User: What surface does this minibinder cover on its target, a Thermoflexus sensor histidine kinase, or possibly one domain of it?

Target: EHSRMETGRLRLRIEPVALDEALQEAMRRVQTEVERRGHVVRVELPEVPPQVPADRERLIAILSKILDNAVKYTLPGGEIWVRAMQVGSEWVCEISDNGIGIAPEDQEHLFTPFWRSEDPRVREVPGFGLSLAVARGLLRAMGGGIEIESQPERGTSVRIRLPNASSD

Starting binder: MKSRRERRQEAAADRAVREALRLLRENGLRGGYVVFYPRRDGGISASPSFSNPDSPAAKRAKARIEAFVDRLSRRLR

Computed backbone of the complex, before any changes:
Amino acid sequence: EHSRMETGRLRLRIEPVALDEALQEAMRRVQTEVERRGHVVRVELPEVPPQVPADRERLIAILSKILDNAVKYTLPGGEIWVRAMQVGSEWVCEISDNGIGIAPEDQEHLFTPFWRSEDPRVREVPGFGLSLAVARGLLRAMGGGIEIESQPERGTSVRIRLPNASSD
Amino acid sequence: MKSRRERRQEAAADRAVREALRLLRENGLRGGYVVFYPRRDGGISASPSFSNPDSPAAKRAKARIEAFVDRLSRRLR
């Protein structure tokens, strides 16, 4: 939670983390559900995997949460896209789906701690794990950020950004 | 932004995803994930993954997806 990070000293172990390895671990955690729901996940990675300064376990948890949301809110037979790319001095990981999207009124609360949607399609799906509020706080503590773009019935795109760890 | 080569590689990946979906259905598989890499020589590589990779259906789908991507990649170069 963001307030704990400010008052209690968040303890992050920042090290060079191979983004492709972190993403593959997160993908393994959702693989069975992807197959059960009939999703196809396209993962595009650069040929040379980037390294990012991050807490490995926290980054995997963040990616897992974002992927898990994409899986749970994409209708059976739907598609999920994962793309890692360099944009300026940052690495960006984008996770997109063609699922139900997020109502405009819900979008104002995505990062509000303890908030839950009143949408029956969202409310009936089991909730779990890391909140988006916590994920944003962790990403900011690692020098990055998170942004969400969504349109009801069109899908959701989540972008996380992390500084380039390369000395080059 | 994206170079002409990068755009061609992305278009090829889009074709590969559509074909992968068809091959999954043809072999009775419901879903899975495919990792695509742009290559420095202008081609692409693919690595499909399944929770039960040893099943005959998964092996057939993997082989056919990889063969399709190899052919597509050679045309890009």

Model: It covers an exposed strand and the helix beside it. The binder's first strand pairs with that strand through backbone hydrogen bonds, and its first helix lies over the pair. All structures and effects on binding here are computed, so they are plausible estimates rather than measurements.

User: With the start as the incumbent, what does arginine in place of Tyr33 do?

Model: Binder Tyr33, on the pairing strand, rests against target Met27, Gln31 and Val41. The modelled interface deteriorates sharply. No reliable placement emerges, probably because a charge suits this largely nonpolar patch poorly.

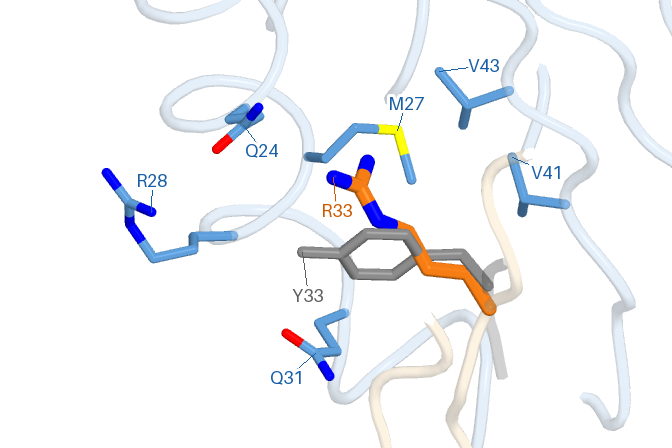
Arginine (orange) in place of Tyr33 (gray), overlaid on the incumbent's pose, with target Met27, Gln31 and Val41 in blue. These views use one predicted model apiece and draw its polar contacts as dashes; some don't hold up in repeat predictions, and the text doesn't count them.

User: What about threonine in place of Glu10, glutamine in place of Asp14 and leucine in place of Phe36?

Model: On the binder's helix, Glu10 and Asp14 form salt bridges with target Arg83 and Arg42 respectively, and strand residue Phe36 also leans on Arg42. Predicted binding is weaker. Leucine keeps the packing and strand pairing, but both bridges vanish, which may explain the loss.

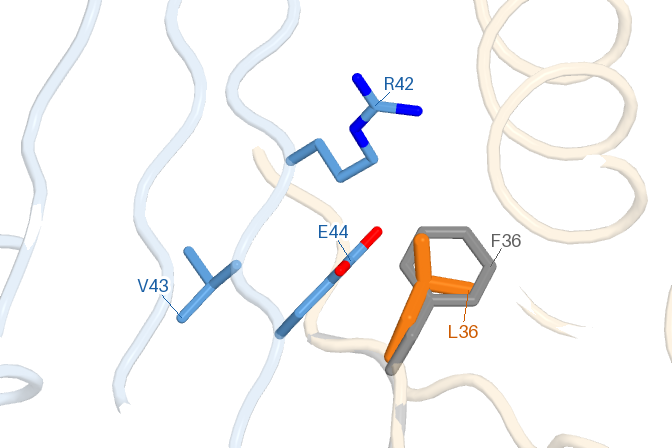
Leucine in place of Phe36, beside target Arg42, Val43 and Glu44.

User: And tyrosine in place of Arg30?

Model: This binder loop residue hydrogen-bonds to the backbone of target Arg36. The design scores below the incumbent. Its pose is uncertain, but arginine may better suit the exposed carbonyls at the end of the target helix.

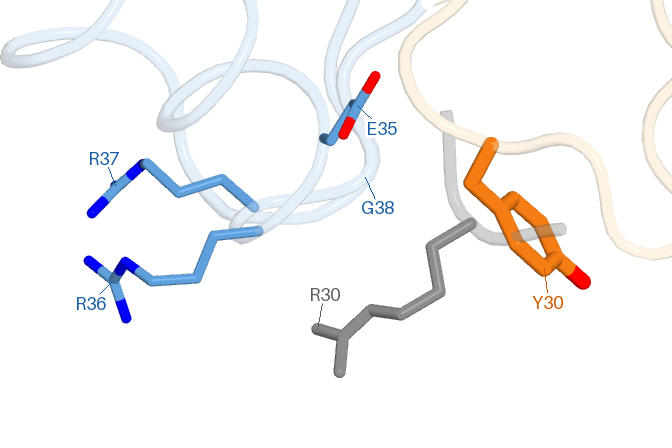
Tyrosine in place of Arg30, near target Glu35 and Arg36.

User: How does alanine in place of Glu10 fare?

Model: Besides bridging to target Arg83, Glu10 sits near the like charge of target Glu44. Predicted affinity is about the same, and the incumbent stays. Alanine makes no lasting contact, so perhaps losing an attraction and a repulsion evens out.

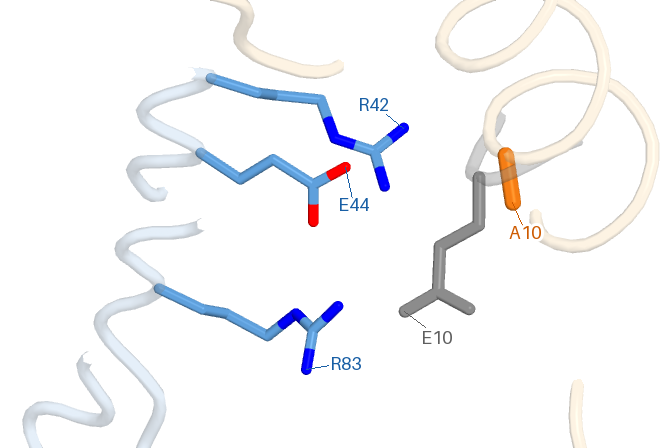
Alanine in place of Glu10, with target Glu44 and Arg83.

User: What happens with histidine in place of Tyr33?

Model: Replacing the ring that meets target Met27, Gln31 and Val41 this way is predicted to weaken binding. Histidine touches the same residues, while binder Ser49 now bonds to target Gln31 through its backbone. A smaller, more polar ring presumably gains less from burial.

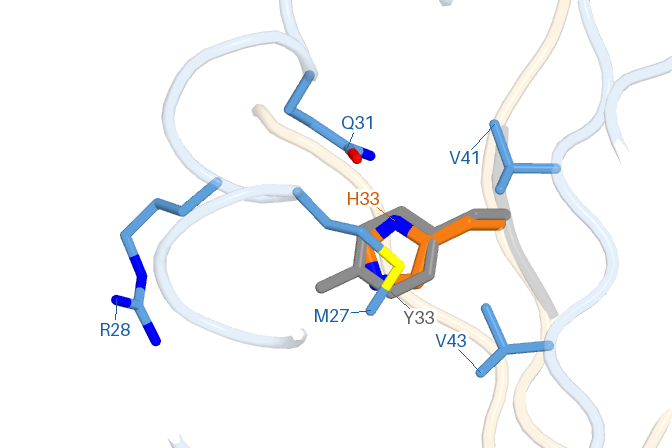
Histidine in place of Tyr33, among target Met27, Gln31 and Val41.

User: Suppose there is glutamate in place of Asp14, leucine in place of Arg30 and glutamine in place of binder Val34?

Model: Asp14 pairs with target Arg42, Arg30 bonds to target Arg36, and Val34 shares backbone bonds with target Val41 and Val43. The design scores far below the incumbent. With no dependable pose, contacts cannot show which change is responsible.

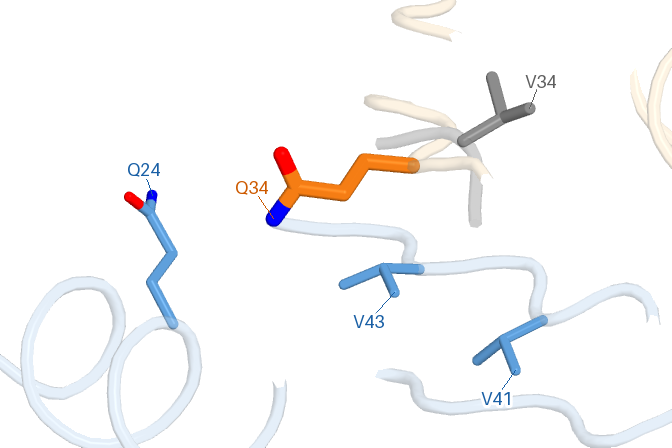
Glutamine in place of binder Val34, overlaid on the incumbent's pose near target Val41 and Val43.

User: What about glycine in place of Ala13?

Model: Ala13, on the binder's helix, only grazes target Arg42 and Glu44. Predicted binding is essentially unchanged, so alanine stays. Glycine has no persistent contact, suggesting that the methyl group contributes little.

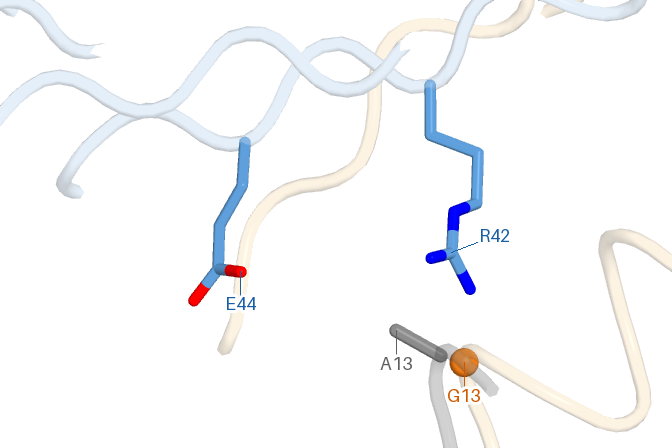
Glycine in place of Ala13, near target Arg42 and Glu44.

User: And phenylalanine in place of Tyr33?

Model: This removes the hydroxyl from the ring lying on target Met27, Gln31 and Val41. The modelled interface improves, and this design becomes the incumbent. Phenylalanine keeps those neighbours and adds target Val30 and Val34, probably because a wholly nonpolar ring settles better between helix and strand. Target Gln31 also gains a bond to the backbone of binder Ser49 and loses one to that of Phe50.

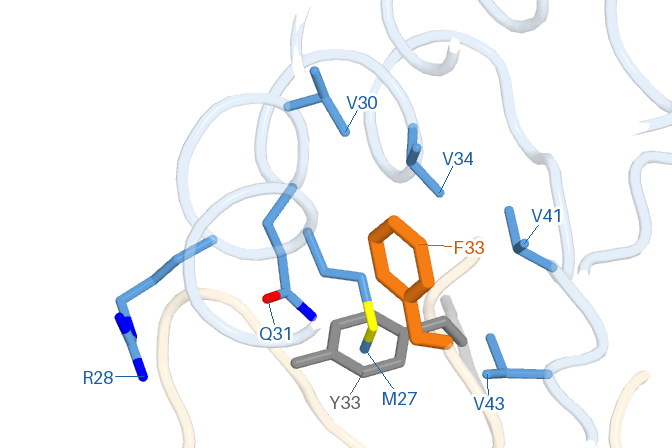
Phenylalanine in place of Tyr33, among target Met27, Val30, Gln31, Val34 and Val41.

User: What does glutamate in place of Tyr37 do?

Model: Tyr37, further along the binder's strand, lies against target Leu45 and Glu47. Predicted affinity is lower. Glutamate hardly reaches Leu45, although binder Arg40 gains a salt bridge with Glu47. Lost packing and a negative charge near an acidic surface are likely causes.

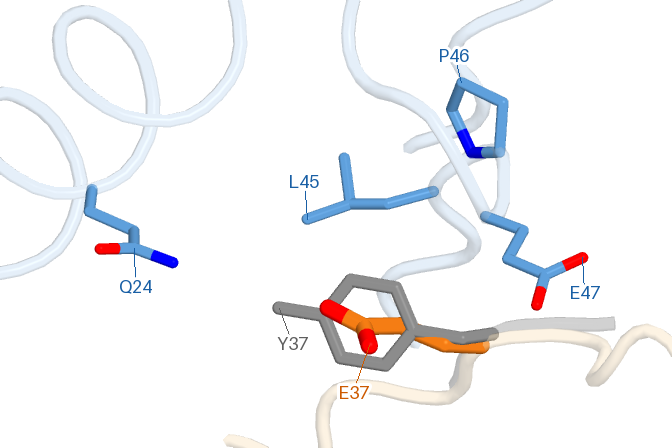
Glutamate in place of Tyr37, beside target Leu45, Pro46 and Glu47.

User: How about glutamine in place of binder Val34, alone?

Model: The valine's backbone pairs with target Val41 and Val43. Predicted binding is much weaker. The binder shifts, with glutamine against target Met27 and Val41. Binder Phe33 takes over Gly32's backbone bonds to target His39 and Val41, and Arg30 loses its hold on target Arg36. Valine favors strands and may keep this one in register.

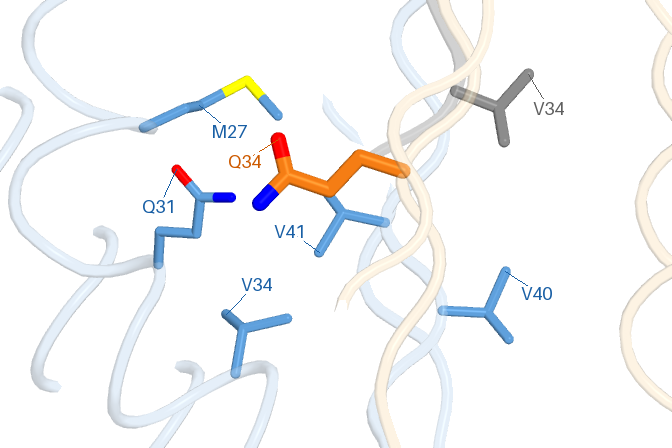
Glutamine in place of binder Val34, with target Met27 and Val41.

User: What of arginine in place of Lys2, asparagine in place of Arg30 and phenylalanine in place of Tyr37?

Model: Lys2, in the binder's opening loop, is near the like charge of target Arg83. Arg30 bonds to target Arg36, and Tyr37 rests on target Leu45 and Glu47. The modelled interface deteriorates. The new arginine makes no stable contact, asparagine bonds to the target backbone at Glu35 and Arg36 and meets Gly38, and phenylalanine only brushes target Leu45 and Pro46. Looser packing there may contribute, but no change is isolated.

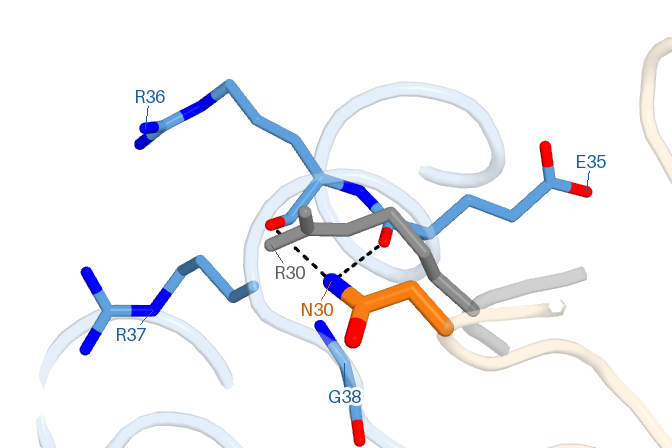
Asparagine in place of Arg30, near target Glu35, Arg36 and Gly38.

User: And leucine in place of Phe50?

Model: Phe50, in a binder loop, skims target Gln31 and Glu35. The design scores about level with the incumbent and is not kept. Leucine's contact is equally faint, so neither side chain seems to add much.

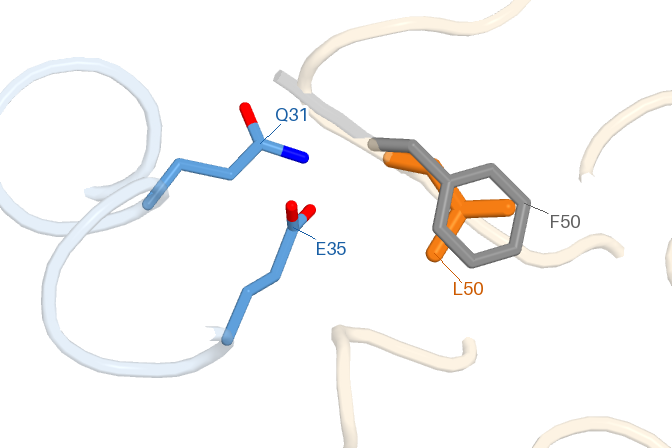
Leucine in place of Phe50, near target Gln31 and Glu35.

User: What follows from aspartate in place of Ala13, isoleucine in place of Gly32 and tryptophan in place of Phe33?

Model: Ala13 grazes target Arg42 and Glu44, Gly32 pairs with target His39 and Val41, and Phe33 fills the patch around target Met27. Predicted affinity is far lower. No trustworthy pose results. Adjacent bulky residues might crowd the strand pairing, though aspartate could also matter.

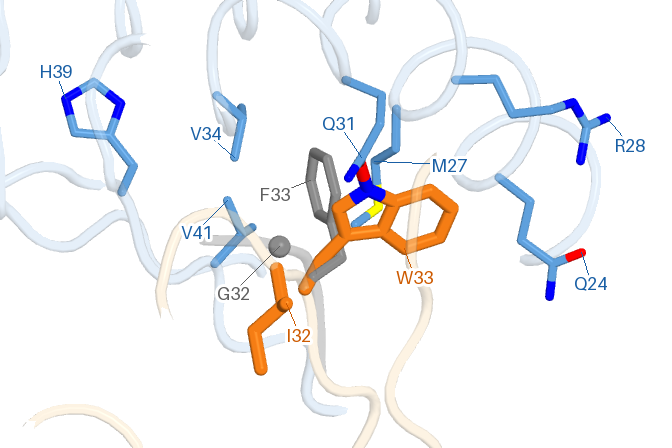
Tryptophan in place of Phe33 and isoleucine in place of Gly32, with target Met27, His39 and Val41.

User: How does tyrosine in place of Arg30 fare on this incumbent?

Model: The arginine still bonds to the backbone of target Arg36. The change is again predicted to weaken binding. Tyrosine merely brushes target Glu35, Gly38 and His39, supporting the idea that the lost hydrogen bond matters.

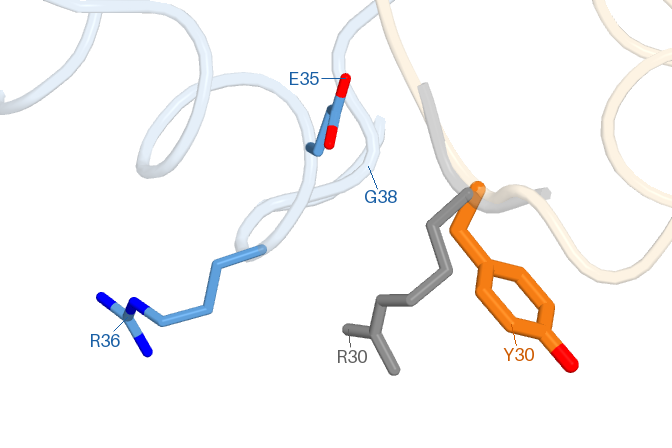
Tyrosine in place of Arg30, beside target Glu35, Arg36 and Gly38.

User: What about threonine in place of Pro38?

Model: Pro38, late in the binder's strand, lightly touches target Leu45 and Glu47. Predicted affinity holds steady, and proline stays. Threonine, which has the amide hydrogen that proline lacks, forms backbone bonds with both residues. The contacts do not explain why this brings no gain.

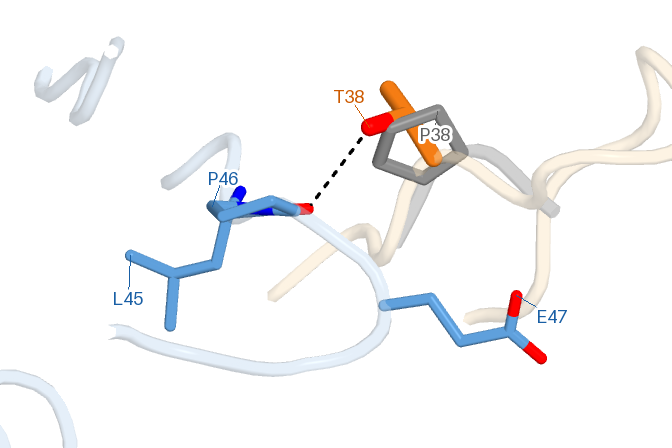
Threonine in place of Pro38, alongside target Leu45, Pro46 and Glu47.

User: And isoleucine in place of Ala13, glutamate in place of Arg18 and arginine in place of Tyr37?

Model: On the binder's helix, Ala13 skims target Arg42 and Glu44, while Arg18 has no regular target partner. Tyr37 lies on target Leu45 and Glu47. This design scores above the incumbent and replaces it. Isoleucine packs against Glu44, binder Glu10 no longer sits close to that like charge, and Glu18 stays off the interface. Arg37 retains tyrosine's packing, adding a salt bridge to target Asp20 and a bond to the backbone of target Pro46. Both charge pairing and extra packing plausibly help, but their shares cannot be separated.

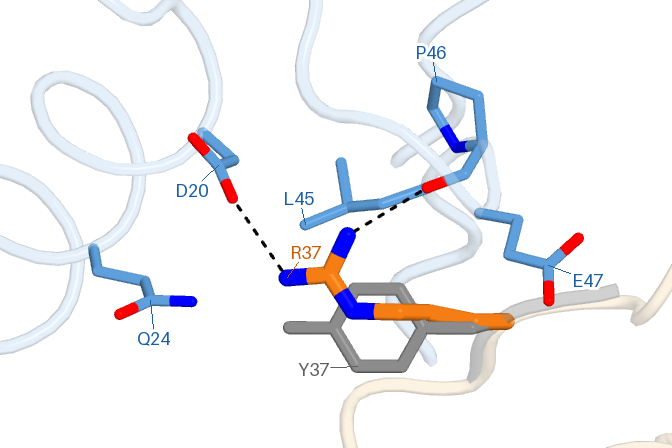
Arginine in place of Tyr37, with target Asp20, Leu45, Pro46 and Glu47.

User: What does glutamine in place of Arg39 do?

Model: Arg39, at the end of the binder's strand, scarcely meets target Glu47. Predicted binding is stronger, and the change is kept. Glutamine settles against Glu47, while binder Arg37 gives up that contact. Fit seems to matter more here than opposite charge.

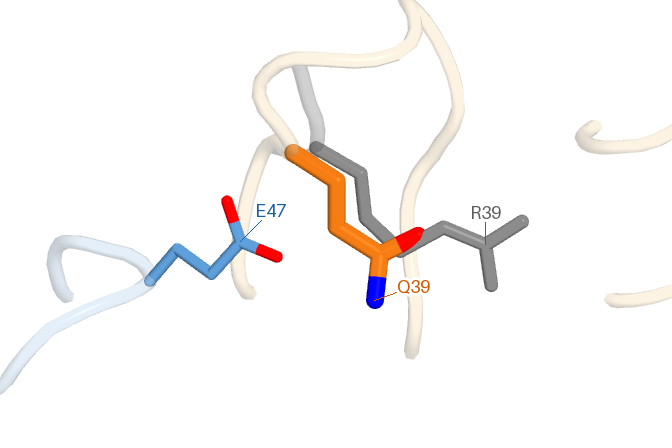
Glutamine in place of Arg39, beside target Glu47.

User: Which design is best overall?

Model: This latest one, which scores far above the start and carries Ile13, Glu18, Phe33, Arg37 and Gln39.

Final binder: MKSRRERRQEAAIDRAVEEALRLLRENGLRGGFVVFRPQRDGGISASPSFSNPDSPAAKRAKARIEAFVDRLSRRLR

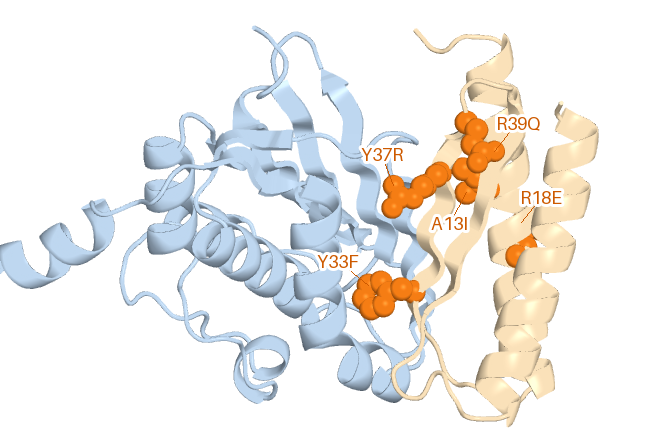
The final complex, with the target pale blue, the binder pale orange and side chains that differ from the start as orange spheres.

User: So what does this target want from a binder?

Model: The predictions favor a strand paired along target His39 to Leu45, using the backbones of binder Gly32, Val34 and Phe36. Binder position 33 does best with a plain, nonpolar aromatic ring in the patch around target Met27 and Val41. At one end of the strand, binder Arg30 is favored for bonding to the target helix's backbone. At the other, they favor glutamine at 39 against target Glu47 and, with less certain individual credit, arginine at 37 facing target Asp20. On the binder's helix, the best model has nonpolar Ile13, Val17 and Leu21 covering the target strand, with Asp14 bridging to target Arg42.

They argue against charged or more polar residues at binder position 33, glutamine at 34, tyrosine at 30 and glutamate at 37. Added bulk at 32 and 33 also looks risky, though that evidence comes only from combined changes.